Student: The target is mitochondrial thioredoxin, from Bilateria, and the binder is a 90-residue minibinder. The target's sequence: MALRPLTRLLQASASVARLHRPPLASPHLLSARQAAPFSTSRVLRFSFNVQDEEDFKDRVLNNTKPVIVDFHATWCGPCKVLAPRLDKVISAKNGDVELAKVDIDNLQEIAMQYDVRAVPTVVGLKDGKVVDTFMGVVDEDILEVFVEKLST
The starting binder: DDRLLFRIRIFLDSFLLPFTLALEEMGGDPEKPEEIAEFFVERAEEGAELIRELLESPDFDEEEFFRRMREFMERATEAFDELLERLRRQ

Computed backbone of the complex, before any changes:
């Protein structure tokens, strides 16, 4: 089996991005301020799509609850597998944790701030500070453990 | 560099991620890892040629570049999902 095509892809990646191991987790320390999320609706009670940088600041960084941020893109097949698992796990927390969905094609600056390298990438925030991250699709039991780190 | 390099890097790394996960899932099978690798290699060559063609174009347009890259990724993802569905049934 020839490895040359993989080498060519990595070389193209290197010429554009200088293939290297990026810093794995970038703790991002922003001022957290309280923002009252809200209006209760049975369907979307605990998850929302981030609209812009101000929306992210108000609803994620200034949130009084822990927030899980799902970085995704419309072209990302694995993102479509992960999203319903996240929705399910978050719904089971009854408002103790919220889910913010960020489209990396629309909100590139936010994705760059968190050093997002691939989609899906999930970041857990508490008091505006990164607690944990992961990339790729994981099973619901792993998601439960991840979310439990953020719950009081 | 800038936003362009960030977006290109995300496309490339996201393209590799499903391949890695599929090999972890099916790595114990005697033939499936080879079939997954052959599919990925073929798509990777197509992707590398597309990237090279677009970046070397004298009429480079960032939005057209990402439109072509997004279409490529969508097609590759659909084809890979179909392959995985077939392999999981064996």
């Amino acid at each position: 089996m020839a490895l040359r095509p993989l080498t060519r892809l990595l070389q193209a990646s290197a010429s554009v991005a200088r293939l290297h191991r990026p810093p794995l987790a970038s703790p991002h320390l922003l001022s957290a301020r309280q923002a009252a999320p809200f209006s209760t609706s049975r369907v979307l009670r605990f998850s929302f799509n981030v609209q812009d940088e101000e929306d992210f600041k108000d609803r994620v960084l200034n949130n009084t609850k822990p927030v899980i941020v799902d970085f995704h893109a419309t072209w990302c097949g694995p993102c479509k597998v992960l999203a319903p698992r996240l929705d399910k796990v978050i719904s089971a927390k009854n408002g103790d944790v919220e889910l913010a969905k960020v489209d990396i094609d629309n909100l590139q600056e936010i994705a760059m701030q968190y050093d997002v390298r691939a989609v899906p990438t999930v970041v857990g925030l508490k008091d505006g500070k990164v607690v944990d991250t992961f990339m790729g699709v994981v099973d619901e039991d792993i998601l439960e453990v991840f979310v439990e780190k953020l719950s009081t | 560099d800038d936003r362009l390099l960030f977006r290109i890097r995300i496309f490339l790394d996201s393209f590799l991620l499903p391949f890695t996960l599929a090999l972890e899932e099916m790595g114990g099978d005697p033939e499936k890892p080879e079939e997954i690798a052959e599919f990925f290699v073929e798509r990777a060559e197509e992707g590398a040629e597309l990237i090279r063609e677009l970046l070397e174009s004298p009429d480079f347009d960032e939005e057209e570049f990402f439109r072509r890259m997004r279409e490529f990724m969508e097609r590759a993802t659909e084809a890979f999902d179909e392959l995985l569905e077939r392999l999981r049934r064996q």
Every structure and every outcome we discuss is computed, not measured. The first mutant is D13E. D13 sits on the binder's helix 1, with only a loose approach to the target's R117 and A118. Where does the mutant stand relative to the starting design in predicted binding?

Tutor: Level with it, by prediction, so the starting design stays the current lead. E13 now packs against the target's R117, but the binder shifts a little, and contacts by L12 and E74 elsewhere are lost. The substitution keeps the negative charge beside a positive residue, which probably explains why so little changes.

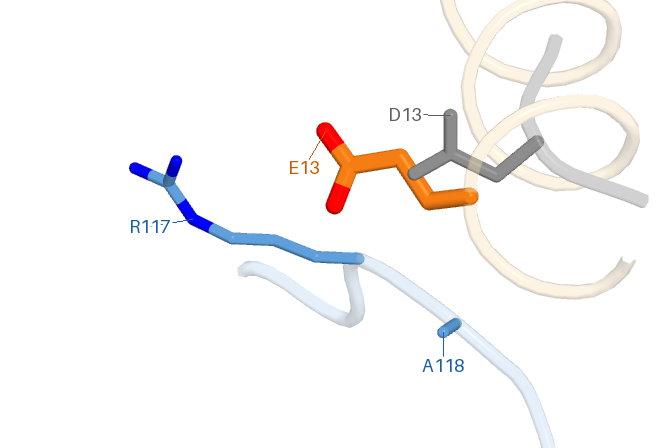
Close-up of D13E beside the target's R117 and A118, with the old side chain gray, the new one orange and the target's residues blue. Each close-up shows one of several predicted models, with close polar atoms joined by dashes; the text counts only contacts that most of the models share.

Student: Next, a double mutant of the same lead: F11V on helix 1 and R70V on helix 3. Both old residues pack on the target's W75. How would the pair change the interaction?

Tutor: It likely wouldn't; predicted binding is about the same, and the lead is unchanged. Both valines still rest on W75, though L12, M73 and E74 each lose a contact as the pose shifts. Valine is smaller but still nonpolar, so it can plausibly keep company with a tryptophan.

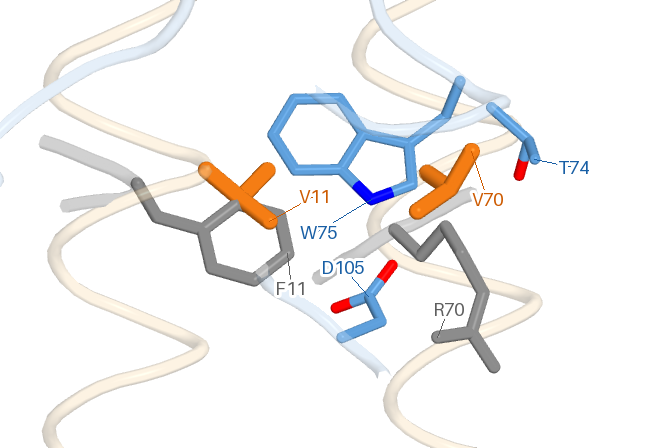
Close-up of F11V and R70V with the target's T74, W75 and D105.

Student: L17Q, then. L17 is on helix 1 and packs on the target's G136. Does a polar side chain there sacrifice binding strength?

Tutor: No, predicted strength is preserved, without a gain, so the lead stays put. Q17 hydrogen-bonds to the backbone of the target's V119, and the binder's P18 picks up the target's P78. Against that, R7 loses its salt bridge with the target's D105, and I10 loses V116. The gains and losses may simply offset each other.

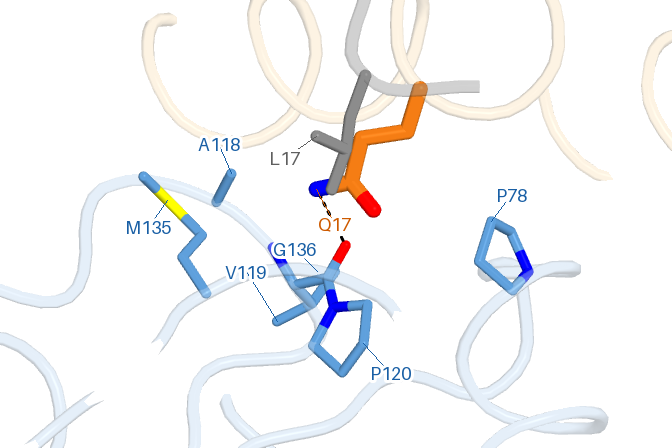
Close-up of L17Q with the target's P78, A118, V119, P120, M135 and G136.

Student: Now S14W with V41Y. S14, on helix 1, packs on the target's W75 and A118 and hydrogen-bonds to the backbone of V119. V41, on helix 2, packs on the target's P5. Does this pair do anything to binding?

Tutor: Yes, it is predicted to weaken it greatly, and the lead is kept. The model finds no placement it trusts, so there are no new contacts to read. A bulky tryptophan probably can't sit where the small serine did, but the two substitutions came together, so the blame can't be assigned.

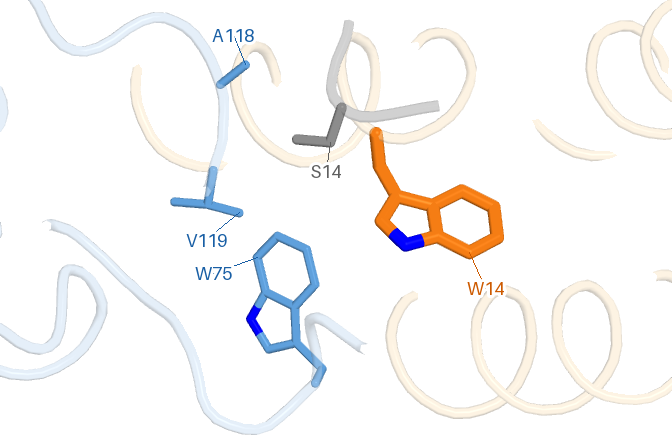
Close-up of S14W with the target's W75, A118 and V119.

Student: I'm tempted to drop the F6V and A48D mutant. F6, on helix 1, packs on the target's A111 and M112, while A48, on helix 2, only grazes the target's L9. Would I miss a better binder?

Tutor: No, it is predicted to bind about the same, and the lead doesn't change. V6 packs on the target's Q108 and M112. D48 reaches R4 and L6, with hydrogen bonds to T7 and to the backbone of L6 and T7. The whole binder sits differently, though, so the contacts don't show what each substitution contributes.

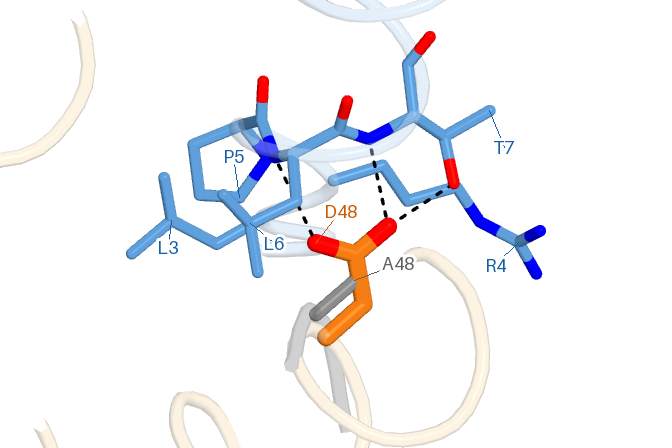
Close-up of A48D with the target's L3, R4, P5, L6 and T7, the old binder laid onto the new pose.

Student: Two more on helix 1: L12H and L16F. L12 packs on the target's L9 and S13; L16 has no lasting contact with the target. Where does this mutant stand?

Tutor: Behind the current lead in predicted binding, so it isn't carried forward. No reliable pose comes out, which leaves the new contacts unknown. Histidine is more polar than leucine and may suit the greasy neighborhood of L9 poorly, but L16F could be at fault as well.

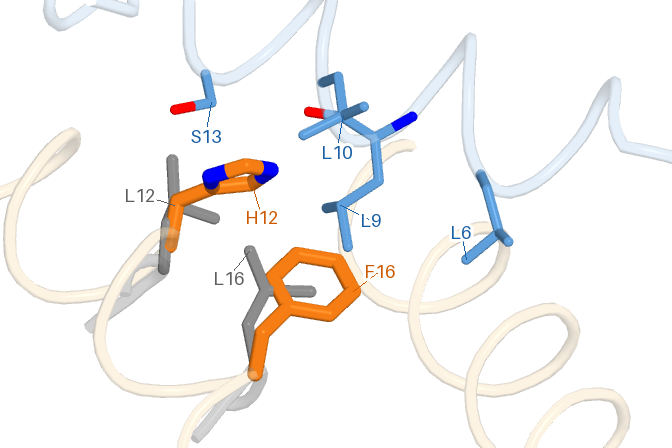
Close-up of L12H and L16F with the target's L6, L9, L10 and S13, the variant laid onto the earlier design's pose.

Student: M73L is a single substitution on helix 3, where M73 packs on the target's W75. Both side chains are nonpolar. How would it change the interaction?

Tutor: It is expected to weaken it, and the lead remains as it was. The model gives no dependable position for L73. Since leucine is also nonpolar, polarity can't be the reason; the shape of methionine's longer, unbranched side chain may matter against W75.

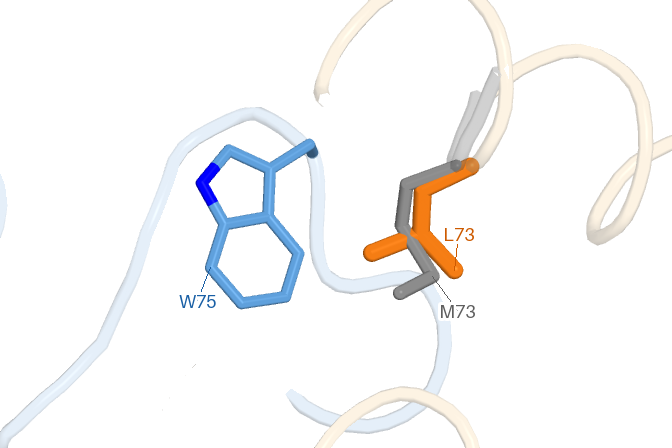
Close-up of M73L with the target's W75, the variant laid onto the earlier design's pose.

Student: R3N and I10Y, both on helix 1. R3 hovers near the target's Q108, E109 and M112, while I10 packs on W75, V116 and R117. Is binding strength sacrificed?

Tutor: Yes, and heavily, according to the prediction; the lead stands. Again there is no trustworthy pose. Tyrosine is larger and more polar than isoleucine, so it may not fit among those three target residues. Losing R3's positive charge near E109 could also hurt, and nothing here separates the two.

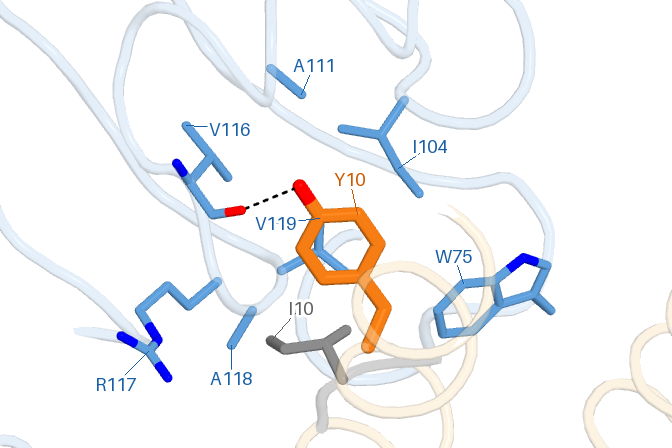
Close-up of I10Y with the target's W75, I104, A111, V116, R117, A118 and V119.

Student: Back to position 11, this time alone: F11M. F11 still packs on the target's W75 in the current lead. Does the substitution do anything to binding?

Tutor: Not really; the prediction is neutral, and the lead is unchanged. M11 stays packed on W75, while E74 loses its contact there as the pose shifts. With valine also tolerated in the earlier double mutant, this position seems to accept nonpolar side chains of different sizes.

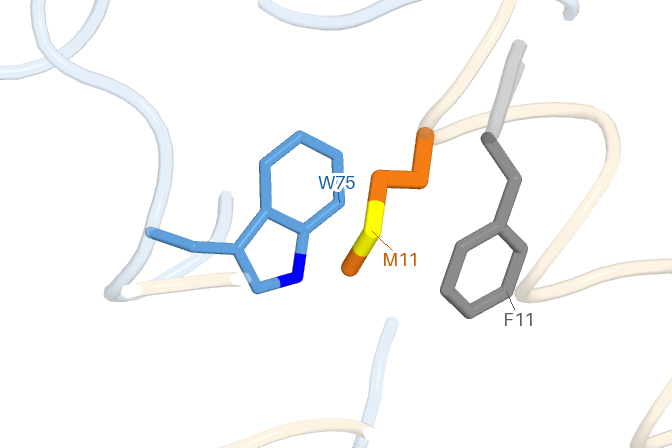
Close-up of F11M with the target's W75.

Student: Here D13E returns, now with F40N. D13 is loosely near the target's R117 and A118, and F40, on helix 2, packs on the target's L6. Could I drop this mutant without missing a better binder?

Tutor: Yes, drop it; predicted binding declines, and the lead is kept. No clear pose emerges. D13E alone was about neutral, so suspicion falls on F40N, where a polar asparagine replaces a greasy ring that had packed on L6.

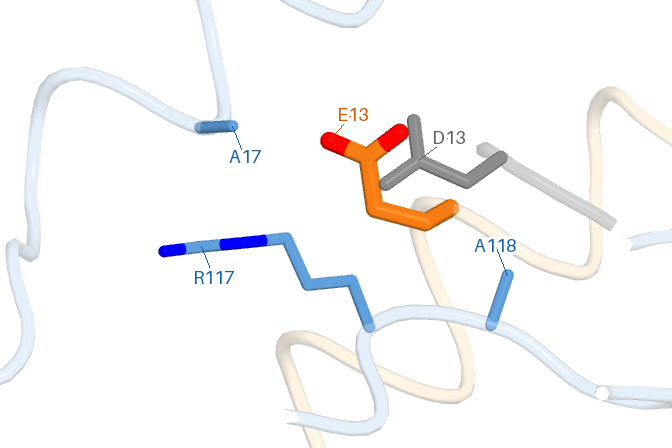
Close-up of D13E with the target's A17, R117 and A118.

Student: F6W now, on its own. F6 packs on the target's A111 and M112, and valine there, alongside A48D, made little difference. Where does the tryptophan mutant stand?

Tutor: Far ahead of the running best in predicted binding, so F6W is carried forward and becomes the current lead. W6 packs on the target's I104, Q108, A111 and M112, and hydrogen-bonds to the backbone of V116. R3, L12 and F19 gain contacts too, although R7 loses its salt bridge with D105 and I10 its packing on W75. The likely reason is that a large aromatic side chain covers more nonpolar surface and can also hydrogen-bond.

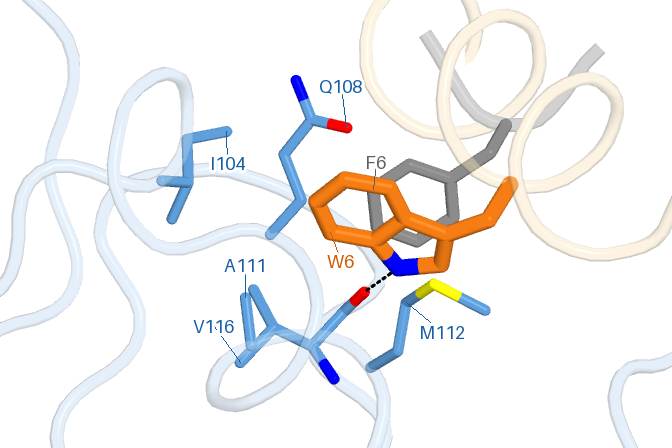
Close-up of F6W with the target's I104, Q108, A111, M112 and V116.

Student: On top of F6W, take L21Y on helix 1 and T77S on helix 3. L21 barely reaches the target's V137; the binder's T77 packs on the target's G77. How would the pair change the interaction?

Tutor: It is predicted to strengthen it, so both substitutions join the current lead. Y21 packs on the target's L29 and G136 and hydrogen-bonds to the backbone of M135. S77 hydrogen-bonds to the backbone of the target's G77. I10 regains W75, while L12 and F40 each lose a contact. The added polar contacts may help, but the credit can't be divided between the two.

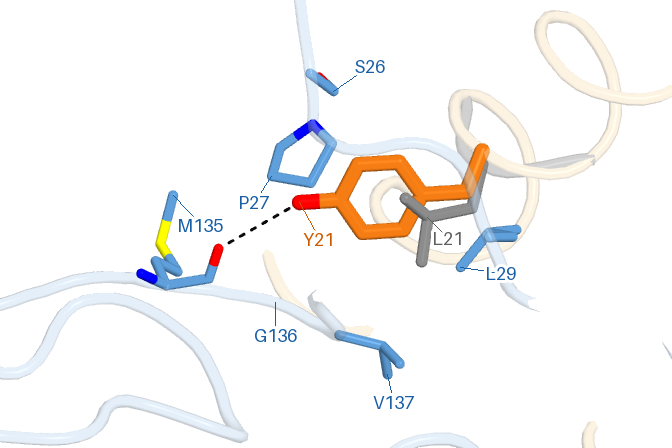
Close-up of L21Y with the target's S26, P27, L29, M135, G136 and V137, the old binder laid onto the new pose.

Student: Next, A44E on helix 2 with R70K on helix 3. A44 has no steady target contact, and R70 packs on the target's W75. Does this mutant sacrifice strength?

Tutor: Yes, predicted strength drops, and the lead stays. Yet K70 still packs on W75 and forms a salt bridge with the target's D105, while E44 packs on L9. Those contacts look favorable, so they don't explain the decline. A charged glutamate beside a leucine might be a poor match, but that is only a guess.

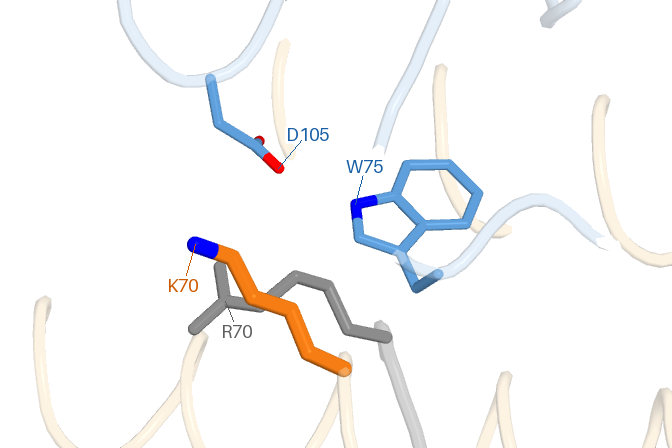
Close-up of R70K with the target's W75 and D105.

Student: Y21D with E25S, both on helix 1. In the current lead, Y21 touches the target's L29 and G136 and bonds to the backbone of M135; E25 is only loosely near L29 and L30. Does the pair do anything to binding?

Tutor: Not much; it is predicted to be neutral, leaving the lead in place. D21 keeps only a slight approach to the target's G136 and V137, S25 has no steady contact, and R3 gains packing on E109. So losing the tyrosine's contacts, in this pairing at least, costs little, which hints that they weren't decisive.

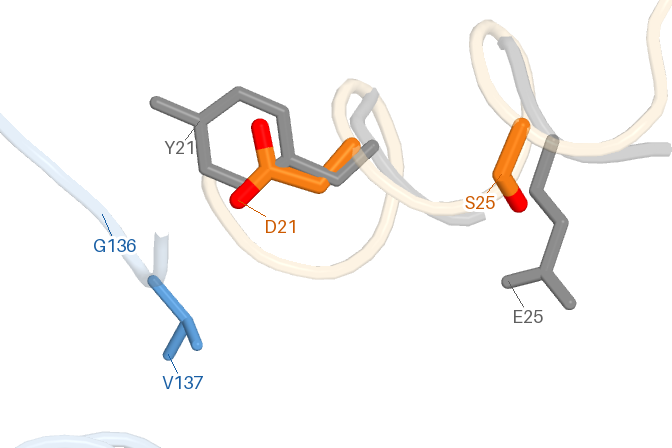
Close-up of Y21D and E25S with the target's G136 and V137, the old binder laid onto the new pose.

Student: I'm tempted to drop D2R as well. D2, near the start of helix 1, just brushes the target's M112. Would that be a loss?

Tutor: No, it is predicted to bind about the same as the current lead, which stays. R2 does pack on M112, with a small shift in pose. Even reversing the charge matters little here, perhaps because this residue sits beside an uncharged methionine.

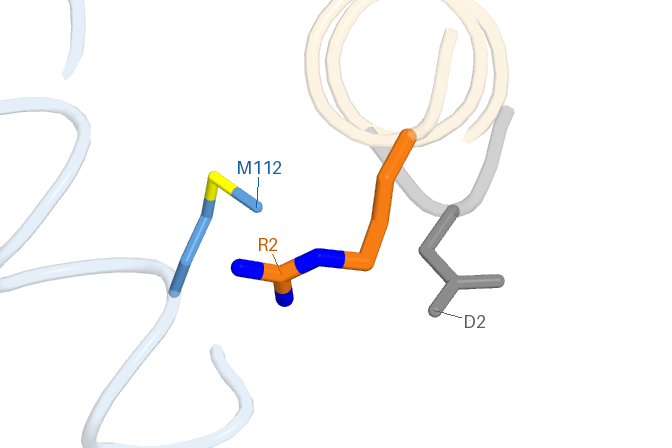
Close-up of D2R with the target's M112.

Student: And L17V with E74A? In the current lead, L17, on helix 1, is loosely near the target's A118, V119, M135 and G136. E74, on helix 3, packs on W75. Where does this mutant stand?

Tutor: Ahead of the current lead in predicted binding, so both substitutions are carried forward. V17 packs on the target's P78, and A74 still touches W75. S14 regains A118, while Y21 trades its contacts at M135 and G136 for V137. Two nonpolar side chains against P78 and W75 seem a reasonable match, but the pair can't be separated.

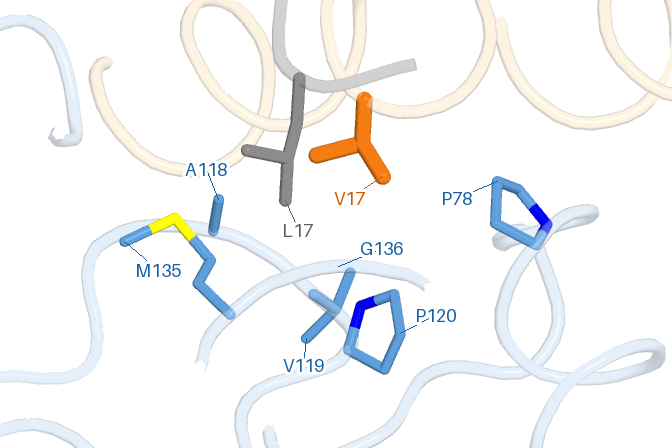
Close-up of L17V with the target's P78, A118, V119, P120, M135 and G136.

Student: Which design comes out best overall, then?

Tutor: That last one, carrying F6W, L21Y, T77S, L17V and E74A. It is predicted to bind far better than the starting design, with a confident modelled interface. Its sequence: DDRLLWRIRIFLDSFLVPFTYALEEMGGDPEKPEEIAEFFVERAEEGAELIRELLESPDFDEEEFFRRMREFMARASEAFDELLERLRRQ

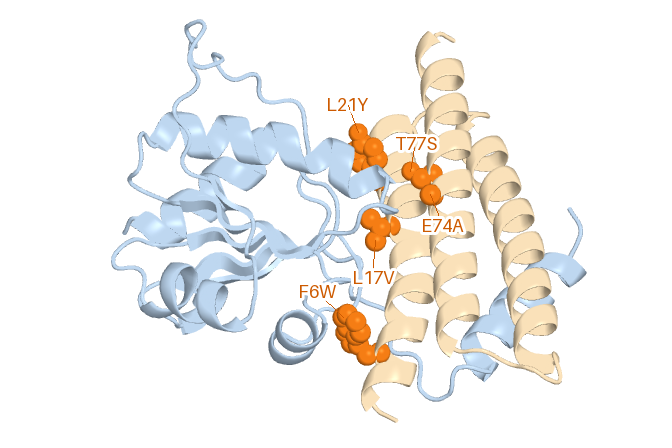
The whole final complex, target pale blue and binder pale orange, with the side chains that differ from the start as orange spheres.

Student: What does this target want from a binder?

Tutor: The predictions favor a mostly nonpolar helix 1 laid across the target, with helix 3 helping to cover W75. The clearest lesson is position 6: a tryptophan there, reaching I104, Q108, A111 and M112, is the one large gain that a single substitution isolates.

Around W75, keep I10 and M73. M73L alone is predicted to hurt, and I10Y fails badly, though alongside R3N. Position 11 is more forgiving, as long as it stays nonpolar in the variants tried. At 74, alanine is favored, with the caveat that it arrived with L17V. At 14, the small serine keeps its hydrogen bond to the backbone of V119; tryptophan there looks risky, though V41Y shares the blame.

At 17, valine against P78 appears in the best design, while glutamine was merely tolerated. R3 is worth keeping, since its positive charge pairs with the target's E109 in the final model. Positions 2 and 13 tolerate the changes tried, and the tyrosine at 21 may be optional.

What to avoid, on these predictions, is polar replacement of greasy contacts at 12 and 40, with some doubt because each came with a partner. Nor should a new salt bridge be trusted by itself: R70K gained one with D105, and its double mutant was still predicted to be weaker.